# Designing a nanobody against a BrnT family toxin

The target is a BrnT family toxin from Pseudomonadota, possibly a single domain of it, and the binder is a 126-residue nanobody.

Target sequence: MDNYLYNHSMRSTFTLTWDEAKRQKTINDRGIDFSDAAIVFAGPTFEFEDVRQHYGECRLICFGLLAGRMVAIGYVQRGEKRHIFSMRKANEREITRYQEQLG

Starting nanobody: QVQLVESGGGLVQAGGSLRLSCAVSGRTFSINAIGWFRQAPGKEREFVAGIGRITGSTYVADSAKGRFTISRDNAKNSVYLQMDSLKPEDTALYYCAASSIVTNGGRIRRGSVDYWGQGTQVTVSS

Predicted starting complex, target first:
């Protein structure tokens, strides 16, 4: 199924993928489902490349909103696929630092 | 060092089309968005359209929706702005811009621009 996200100003098509075991662990540990990344990507976002380590692929960190809470999504762009490897609530420092970017 | 070189500007009648090109060279590993701003006389530079370098996602400003399309050609390290249905109010100096930060999938905030091109003039006559 295509996770096509169309809003008035943004045009993109992509499919979400993930490691199912990691998705289940994230649900169990954090109460967050990788499949909800589609909701986050459809709203206001702020993203940059994660350069903290050399990962062999370009990893992106996307901040956005899920149910009114700021979340951080770690993903890799592979063609028209966005492979989600991490999804978590933003911490207090990140909220303070990035809240205006999501305006 | 990132260099951005614009081309494709010119004089065109209202209703016409132009295609702007931005050739991107240098050390681009920190660049996550490339896009276009424009500046009309007496106005500040305003965002027109942008594309995520890694994702290819695009964002087009409200004033240009339905008329302008941004695209890229990774083999040529180039980003293009196709401008259709041009109006006299589109007359401006158009700048390619690059940033380490992408908002809303392809938008670039002016204050986040790391590199600017020299600009290419677009003039739309009635």
């Amino acid at each position: 199924m295509d996770n096509y996200l169309y809003n008035h100003s943004m045009r993109s098509t992509f499919t979400l993928t993930w490691d199912e075991a990691k998705r289940q662990k994230t649900i169990n540990d954090r109460g967050i489902d990788f499949s909800d990344a589609a909701i986050v990507f459809a709203g206001p976002t702020f993203e940059f490349e994660d350069v903290r380590q050399h990962y062999g692929e370009c990893r992106l960190i996307c901040f956005g909103l899920l149910a009114g809470r700021m979340v951080a999504i770690g993903y890799v762009q592979r063609g028209e696929k966005r492979h989600i490897f991490s999804m978590r609530k933003a911490n207090e420092r990140e909220i303070t630092r990035y809240q205006e970017q999501l305006g | 060092q990132v260099q951005l070189v614009e081309s494709g500007g010119g004089l065109v009648q209202a209703g016409g089309s132009l295609r702007l090109s931005c050739a991107v060279s240098g050390r681009t590993f920190s660049i996550n968005a490339i896009g276009w701003f424009r500046q009309a006389p007496g106005k500040e530079r305003e965002f027109v359209a942008g594309i995520g370098r890694i994702t290819g996602s695009t964002y087009v400003a409200d004033s240009a929706k339905g008329r302008f399309t941004i695209s890229r050609d990774n083999a040529k390290n180039s980003v293009y702005l196709q401008m259709d249905s041009l109006k006299p109010e589109d007359t401006a100096l158009y700048y390619c811009a690059a940033s380490s930060i992408v908002t809303n999938g392809g938008r670039i905030r002016r204050g986040s621009v790391d590199y600017w091109g020299q600009g290419t003039q677009v003039t739309v006559s009635s």

Numbering runs sequentially along each chain and follows no antibody scheme. Every structure and change in binding described here is predicted, not measured.

The starting design sits mainly against two stretches of the target. The binder's T58 in CDR2 and V60 in the framework pair their backbones with target R11 and S9. In CDR3, binder V102 and N104 do the same with target E47 and T45, while I101 and T103 rest on target F46. Binder I54 lies against target E49, C58 and L60, and binder R109 reaches a target helix at Q101.

Each variant is made from the best design so far, called the template, and compared with it. Mutations are always in the binder.

## Variant 1

CDR3 changes from I to L at position 101 and G to L at position 105. I101 rests on target F46, and G105 grazes target M10 and T45. What is the expected effect on binding?

Prediction: Likely impaired relative to the template, which stays. No reliable pose emerges. The branching at 101 may matter, or leucine may not fit where glycine sat, but the two effects cannot be separated.

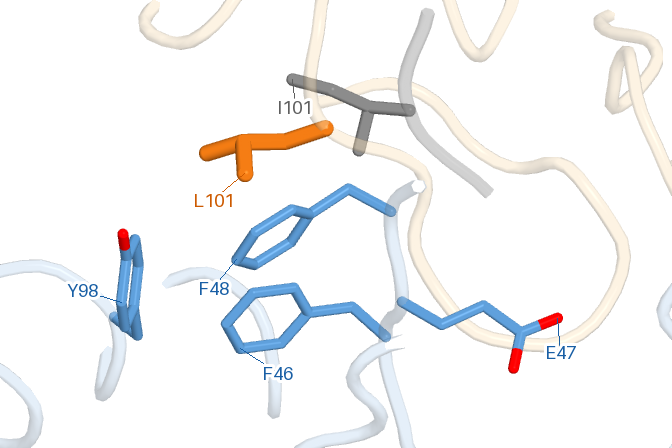
I to L at position 101 near target F46, E47, F48 and Y98, with the old side chain gray, the new one orange and target residues blue. Only one of the repeated predictions is pictured each time, with dashes for its possible hydrogen bonds; the text follows the consensus of the predictions, so the two can differ.

## Variant 2

CDR2 changes from T to N at position 58, where the backbone pairs with target R11. Does this help or hurt predicted binding?

Prediction: Neither, so the template stays. N58 lies against R11 without the backbone pairing. Binder Y59 also loses its packing on target M10, and binder V60 and D62 lose hydrogen bonds to target S9. The contacts do not explain why these losses cost so little.

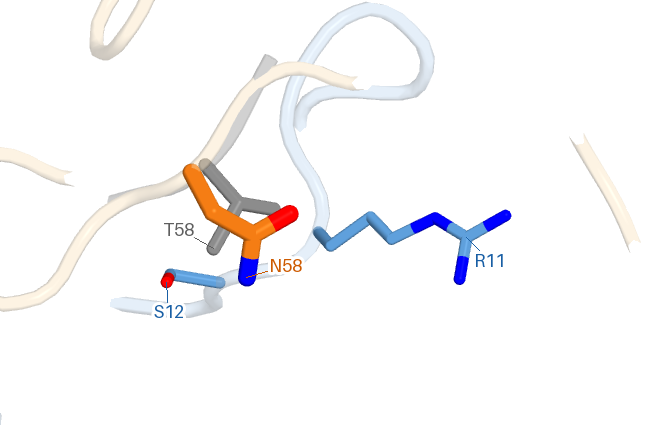
T to N at position 58, with target R11 and S12.

## Variant 3

The mutations are I to N at position 31 in CDR1 and S to F at position 112 in CDR3. Neither original residue has a steady target contact. Where does the variant land relative to the template?

Prediction: Far below it, and both mutations are dropped. The complex cannot be modelled with confidence. These positions may support the shape of the binding loops, though neither mutation can be blamed individually.

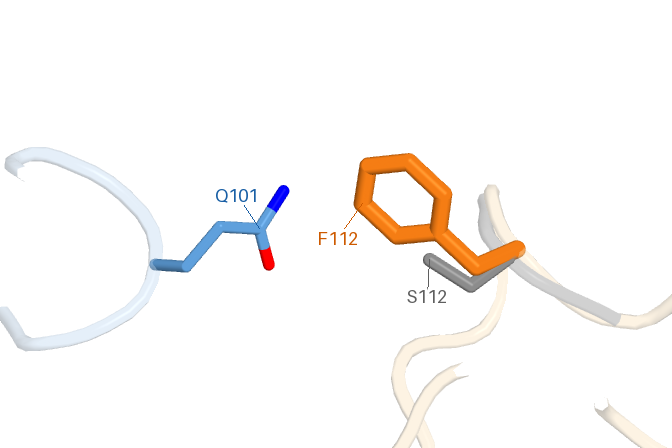
S to F at position 112, laid onto the template's pose, with target Q101.

## Variant 4

CDR3 changes from V to I at position 102. V102 pairs its backbone with target E47 and packs against that residue. How is binding expected to compare?

Prediction: Likely comparable to the template, which is retained. I102 makes the same contacts. Isoleucine keeps valine's branch next to the backbone, and its extra carbon apparently adds little.

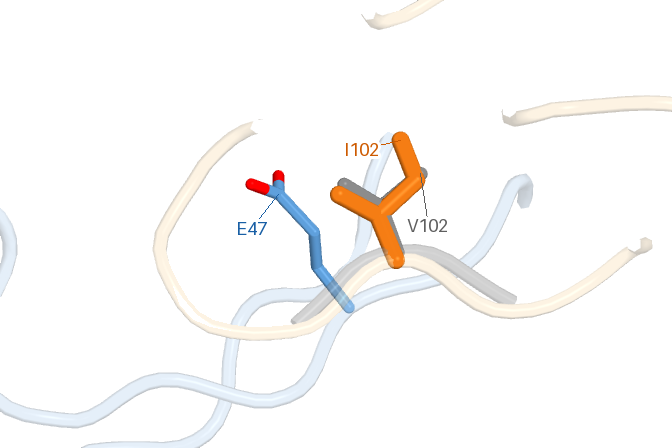
V to I at position 102, with target E47.

## Variant 5

The same valine, paired with and packed against target E47, now changes from V to L at position 102. Does this help or hurt?

Prediction: It helps modelled binding, and this variant becomes the template. L102 keeps both interactions with E47, while binder S57 loses its hydrogen bond to target R82. The contacts do not account for the gain. Since isoleucine is the same size, shape is the likelier cause: leucine branches farther out and may fit better along the nonpolar stem of E47.

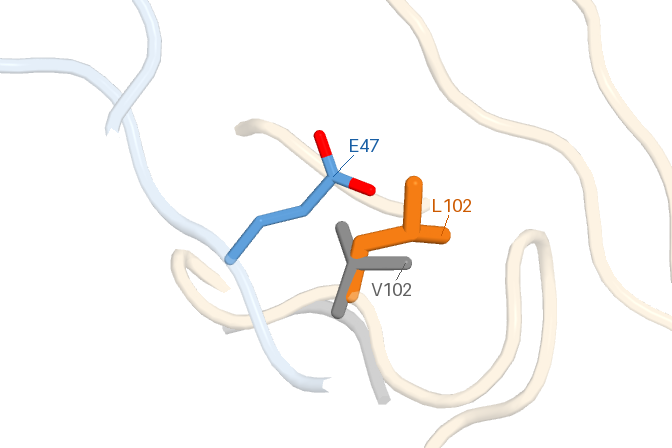
V to L at position 102, with target E47.

## Variant 6

CDR3 changes from N to F at position 104. N104 hydrogen bonds with target T45 through both its backbone and its side chain. Where does this variant land?

Prediction: Far below the template, so N104 stays. No dependable pose is found. Phenylalanine cannot replace the amide's hydrogen bonding, and its ring may also crowd the target loop carrying T45.

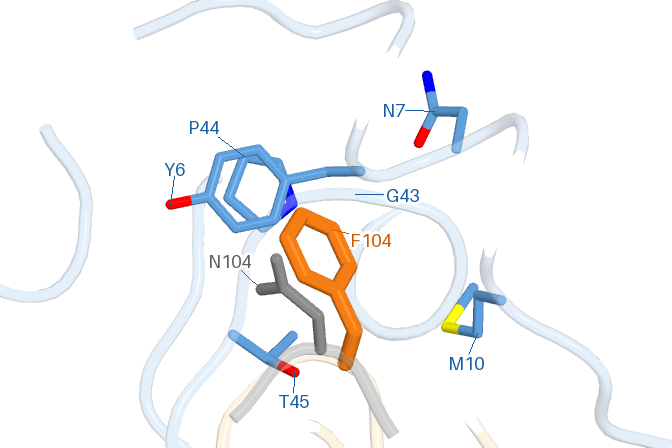
N to F at position 104, laid onto the template's pose, with target Y6, N7, M10, G43, P44 and T45.

## Variant 7

CDR2 changes from S to G at position 57. In the current template, S57 only brushes target R11, S12 and R82. What binding outcome is expected?

Prediction: Likely improved, and G57 is carried forward. Glycine remains in faint contact with R11 and S12. Binder I54 gains packing on target Q77, while binder T58 loses a hydrogen bond to the R11 backbone and T103 eases off target F46. Removing the side chain may let CDR2 settle more comfortably.

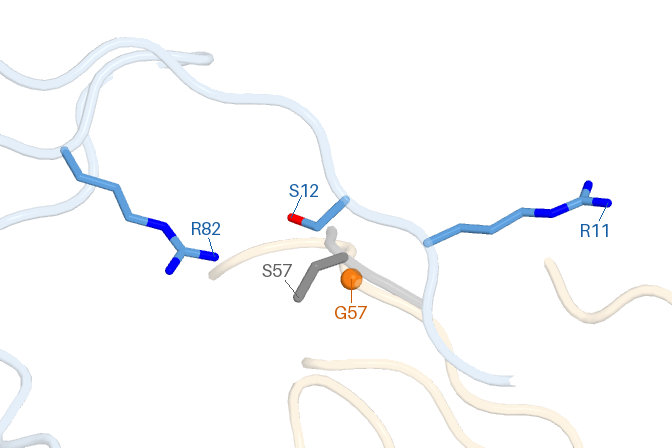
S to G at position 57, with target R11, S12 and R82.

## Variant 8

CDR3 changes from L to Y at position 102, where leucine packs against target E47 and pairs with its backbone. Does this help or hurt?

Prediction: It hurts computed binding badly, and L102 stays. The variant has no trustworthy pose. A rigid ring with a polar tip may be too large for a site that accepts valine, isoleucine and leucine.

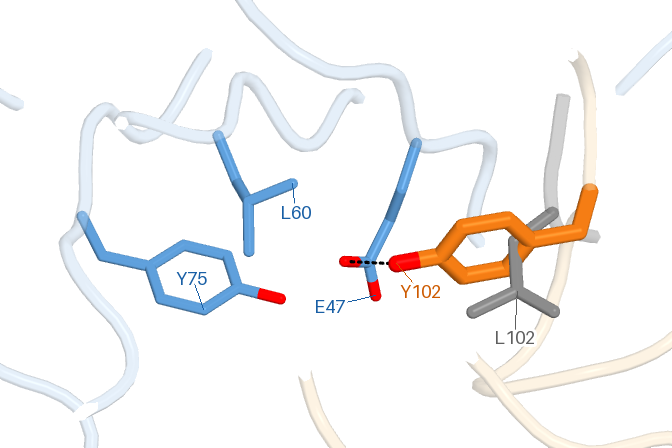
L to Y at position 102, with target E47, L60 and Y75.

## Variant 9

CDR3 changes from T to H at position 103. T103 now makes only glancing contact with target T45, F46 and Q101. Where does the variant land?

Prediction: Above the template, which it replaces. H103 packs against F46 and hydrogen bonds to the side chain and backbone of Q101. Binder R109 also gains a hydrogen bond to the backbone of target E100. The ring probably fills space between the target's strand and helix that threonine leaves open.

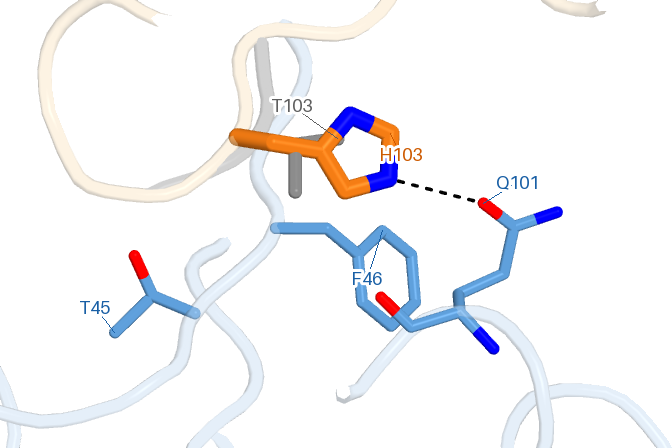
T to H at position 103, with target T45, F46 and Q101.

## Variant 10

CDR2 changes from G to N at position 57, where glycine skims target R11 and S12. What is the expected effect on binding?

Prediction: Likely much impaired, so G57 stays. N57 only grazes target S12, F14 and R82. Binder T58 loses its backbone pairing with target R11, and binder V60 and D62 lose hydrogen bonds to target S9. Glycine, serine and asparagine fare progressively worse as they grow, suggesting that there is little room here.

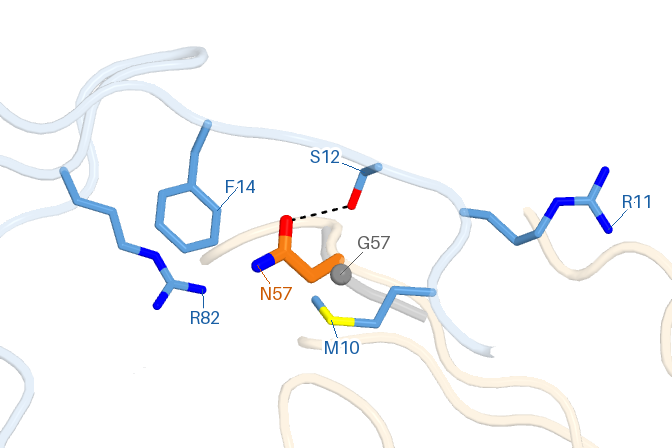
G to N at position 57, with target M10, R11, S12, F14 and R82.

## Variant 11

CDR3 changes from I to S at position 101, where isoleucine rests on target F46. Does this help or hurt?

Prediction: It hurts modelled binding, and I101 stays. Serine still touches F46, but binder N32 loses its hydrogen bond to the backbone of target E47. A small polar side chain probably covers the aromatic surface less well.

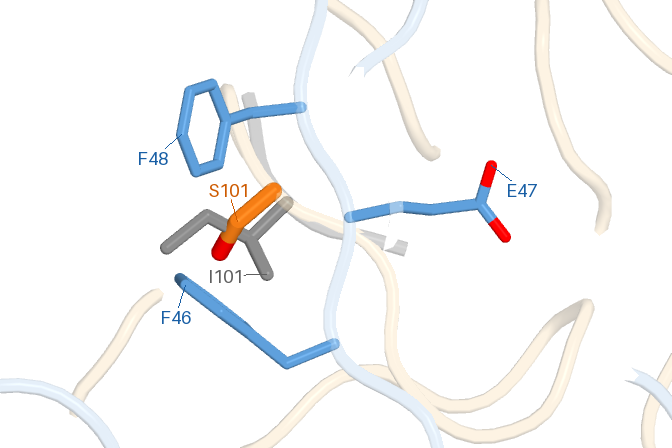
I to S at position 101, with target F46, E47 and F48.

## Variant 12

CDR3 changes from S to R at position 100 and R to K at position 109. S100 grazes target E47 and F48. R109 hydrogen bonds to the backbone of target E100 and lies against Q101. Where does the variant land?

Prediction: Above the template, and both mutations are carried forward. R100 still only grazes E47 and F48, while K109 hydrogen bonds to the backbones of E100 and Q101. Lysine may suit those carbonyls, and arginine may benefit from the acidic E47 nearby. Neither mutation can take the credit alone.

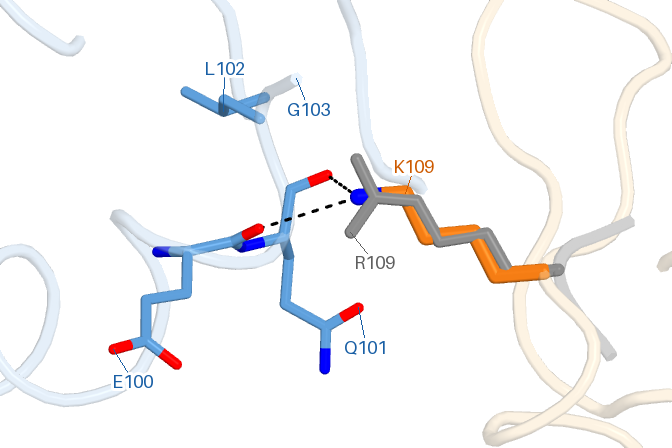
R to K at position 109, with target E100, Q101, L102 and G103.

## Variant 13

CDR3 changes from L to R at position 102, where leucine packs against target E47 and pairs with its backbone. How is binding expected to compare?

Prediction: Likely much impaired, so L102 stays. R102 keeps those contacts and adds a salt bridge to E47, but it also approaches the positively charged target R82. Binder N104 gains contacts with target G43, P44 and T45, while binder T58, Y59 and V60 lose contacts with target R11 and S9. Repulsion and excess length may shift the binder, outweighing the salt bridge.

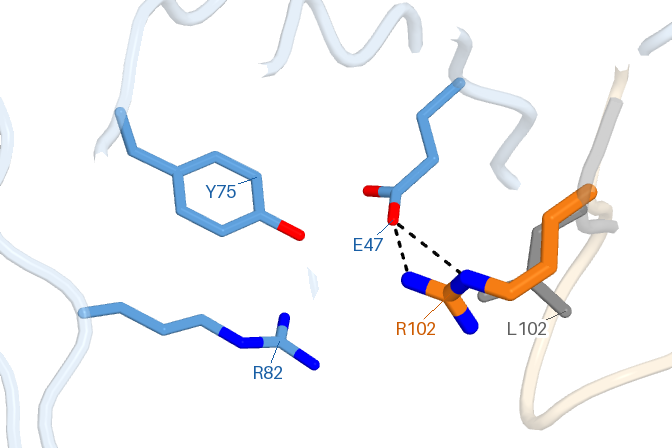
L to R at position 102, with target E47, Y75 and R82.

## Variant 14

CDR3 changes from I to Y at position 101. In this template, I101 lies against target F46 and F48. Does the mutation help or hurt predicted binding?

Prediction: Neither, and I101 stays. Tyrosine packs against the same phenylalanines. Given the result with serine, the site seems to favor a sizeable nonpolar surface, whether aliphatic or aromatic.

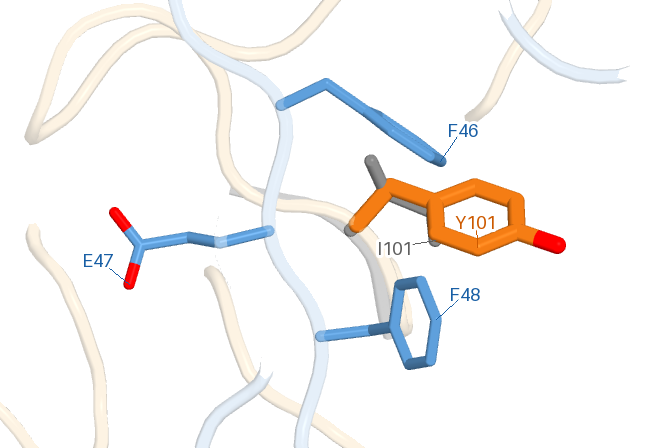
I to Y at position 101, with target F46, E47 and F48.

## Variant 15

CDR3 changes from R to L at position 100, where arginine lightly touches target E47 and F48. Where does the variant land?

Prediction: Below the template, so R100 stays. Leucine makes the same faint contacts, which leaves the drop unexplained. Longer-range attraction to the target's glutamates, or a preference for a polar residue here, could be responsible.

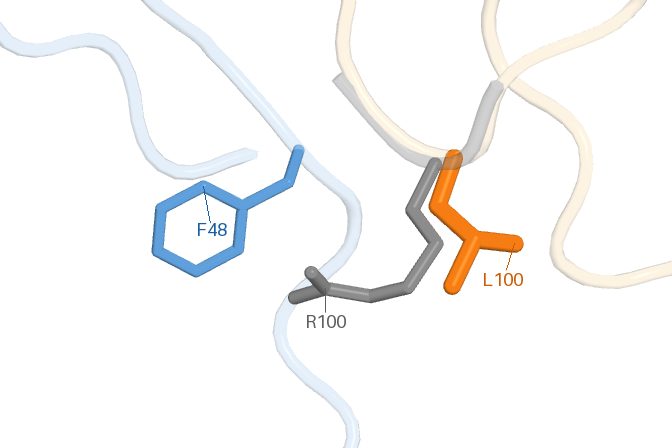
R to L at position 100, with target F48.

## Variant 16

CDR3 changes from H to F at position 103. H103 packs against target F46 and hydrogen bonds to target Q101. What binding outcome is expected?

Prediction: Likely comparable to the template, which keeps H103. Phenylalanine packs against both residues without the hydrogen bond. This suggests that a ring filling the space matters more than the bond itself, or that added packing makes up for its loss.

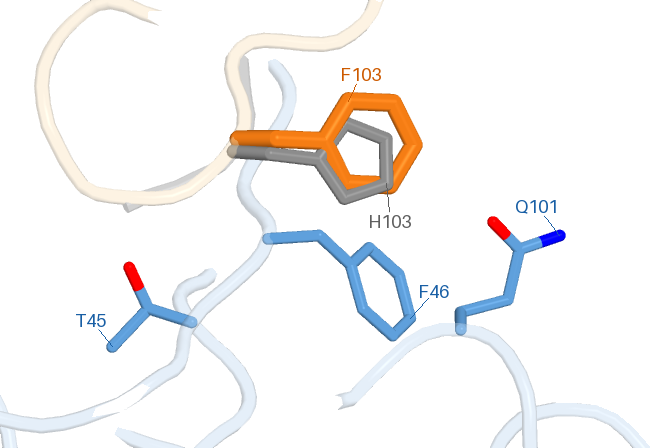
H to F at position 103, with target T45, F46 and Q101.

## Variant 17

CDR1 changes from S to A at position 30, where serine brushes target E49. Does this help or hurt predicted binding?

Prediction: Neither, and S30 stays. Alanine makes only slight contact with target E49 and V51. The serine hydroxyl appears to contribute little at this edge of the interface.

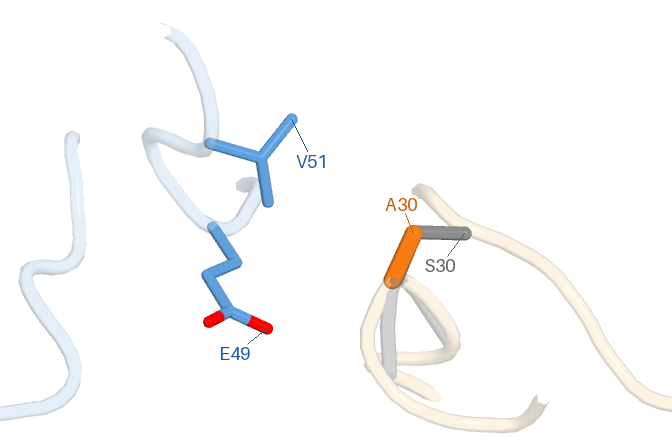
S to A at position 30, with target E49 and V51.

## Variant 18

This variant combines S to A at position 30 with I to Y at position 101. S30 brushes target E49, and I101 rests on target F46 and F48. Where does it land?

Prediction: On par with the template, which is retained. A30 grazes E49 and V51, and Y101 packs against both phenylalanines. The mutations appear as neutral together as they are separately.

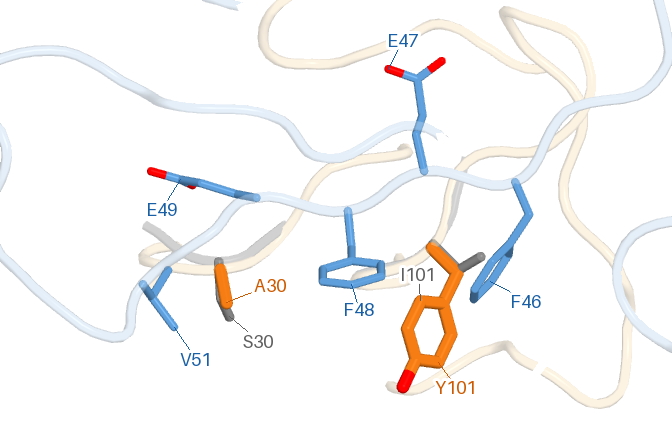
I to Y at position 101 and S to A at position 30, with target F46, E47, F48, E49 and V51.

## The final design

The best design is variant 12, which has a confidently modelled interface and is predicted to bind far better than the start. It carries S to G at position 57, S to R at 100, V to L at 102, T to H at 103 and R to K at 109.

Final nanobody: QVQLVESGGGLVQAGGSLRLSCAVSGRTFSINAIGWFRQAPGKEREFVAGIGRITGGTYVADSAKGRFTISRDNAKNSVYLQMDSLKPEDTALYYCAASRILHNGGRIKRGSVDYWGQGTQVTVSS

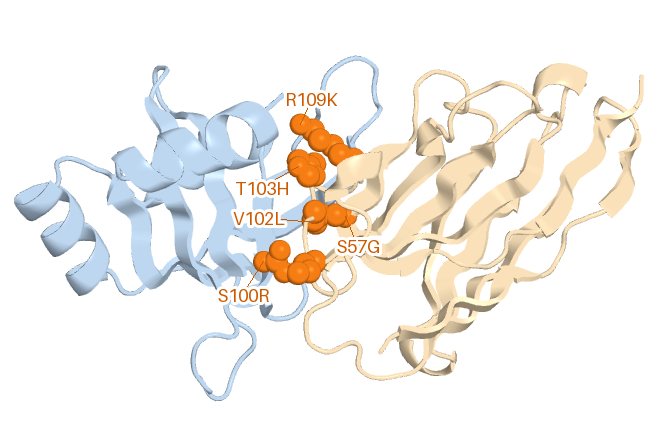
The whole final complex, with the target pale blue, the binder pale orange and the side chains that differ from the start as orange spheres.

## What this target wants from a binder

The predictions favor backbone pairing along two stretches of the target: binder T58 and V60 with target R11 and S9, and binder L102 and N104 with target E47 and T45. Binder R53 adds a salt bridge to target E49, and binder I54 packs against target C58 and L60, though neither position is varied here.

In CDR3, the predictions favor a large hydrophobic residue such as isoleucine or tyrosine at 101, over target F46 and F48. Leucine does best at 102, and a histidine or phenylalanine ring suits 103, between target F46 and Q101. Asparagine at 104 supplies hydrogen bonding to target T45. Arginine at 100 and lysine at 109 are favored as a pair, with the lysine reaching the backbone of target E100 and Q101. In CDR2, glycine does best at 57.

The predictions argue against asparagine at 57, leucine at 100, serine at 101, tyrosine or arginine at 102 and phenylalanine at 104. They also disfavor leucines at 101 and 105 together, and asparagine at 31 combined with phenylalanine at 112.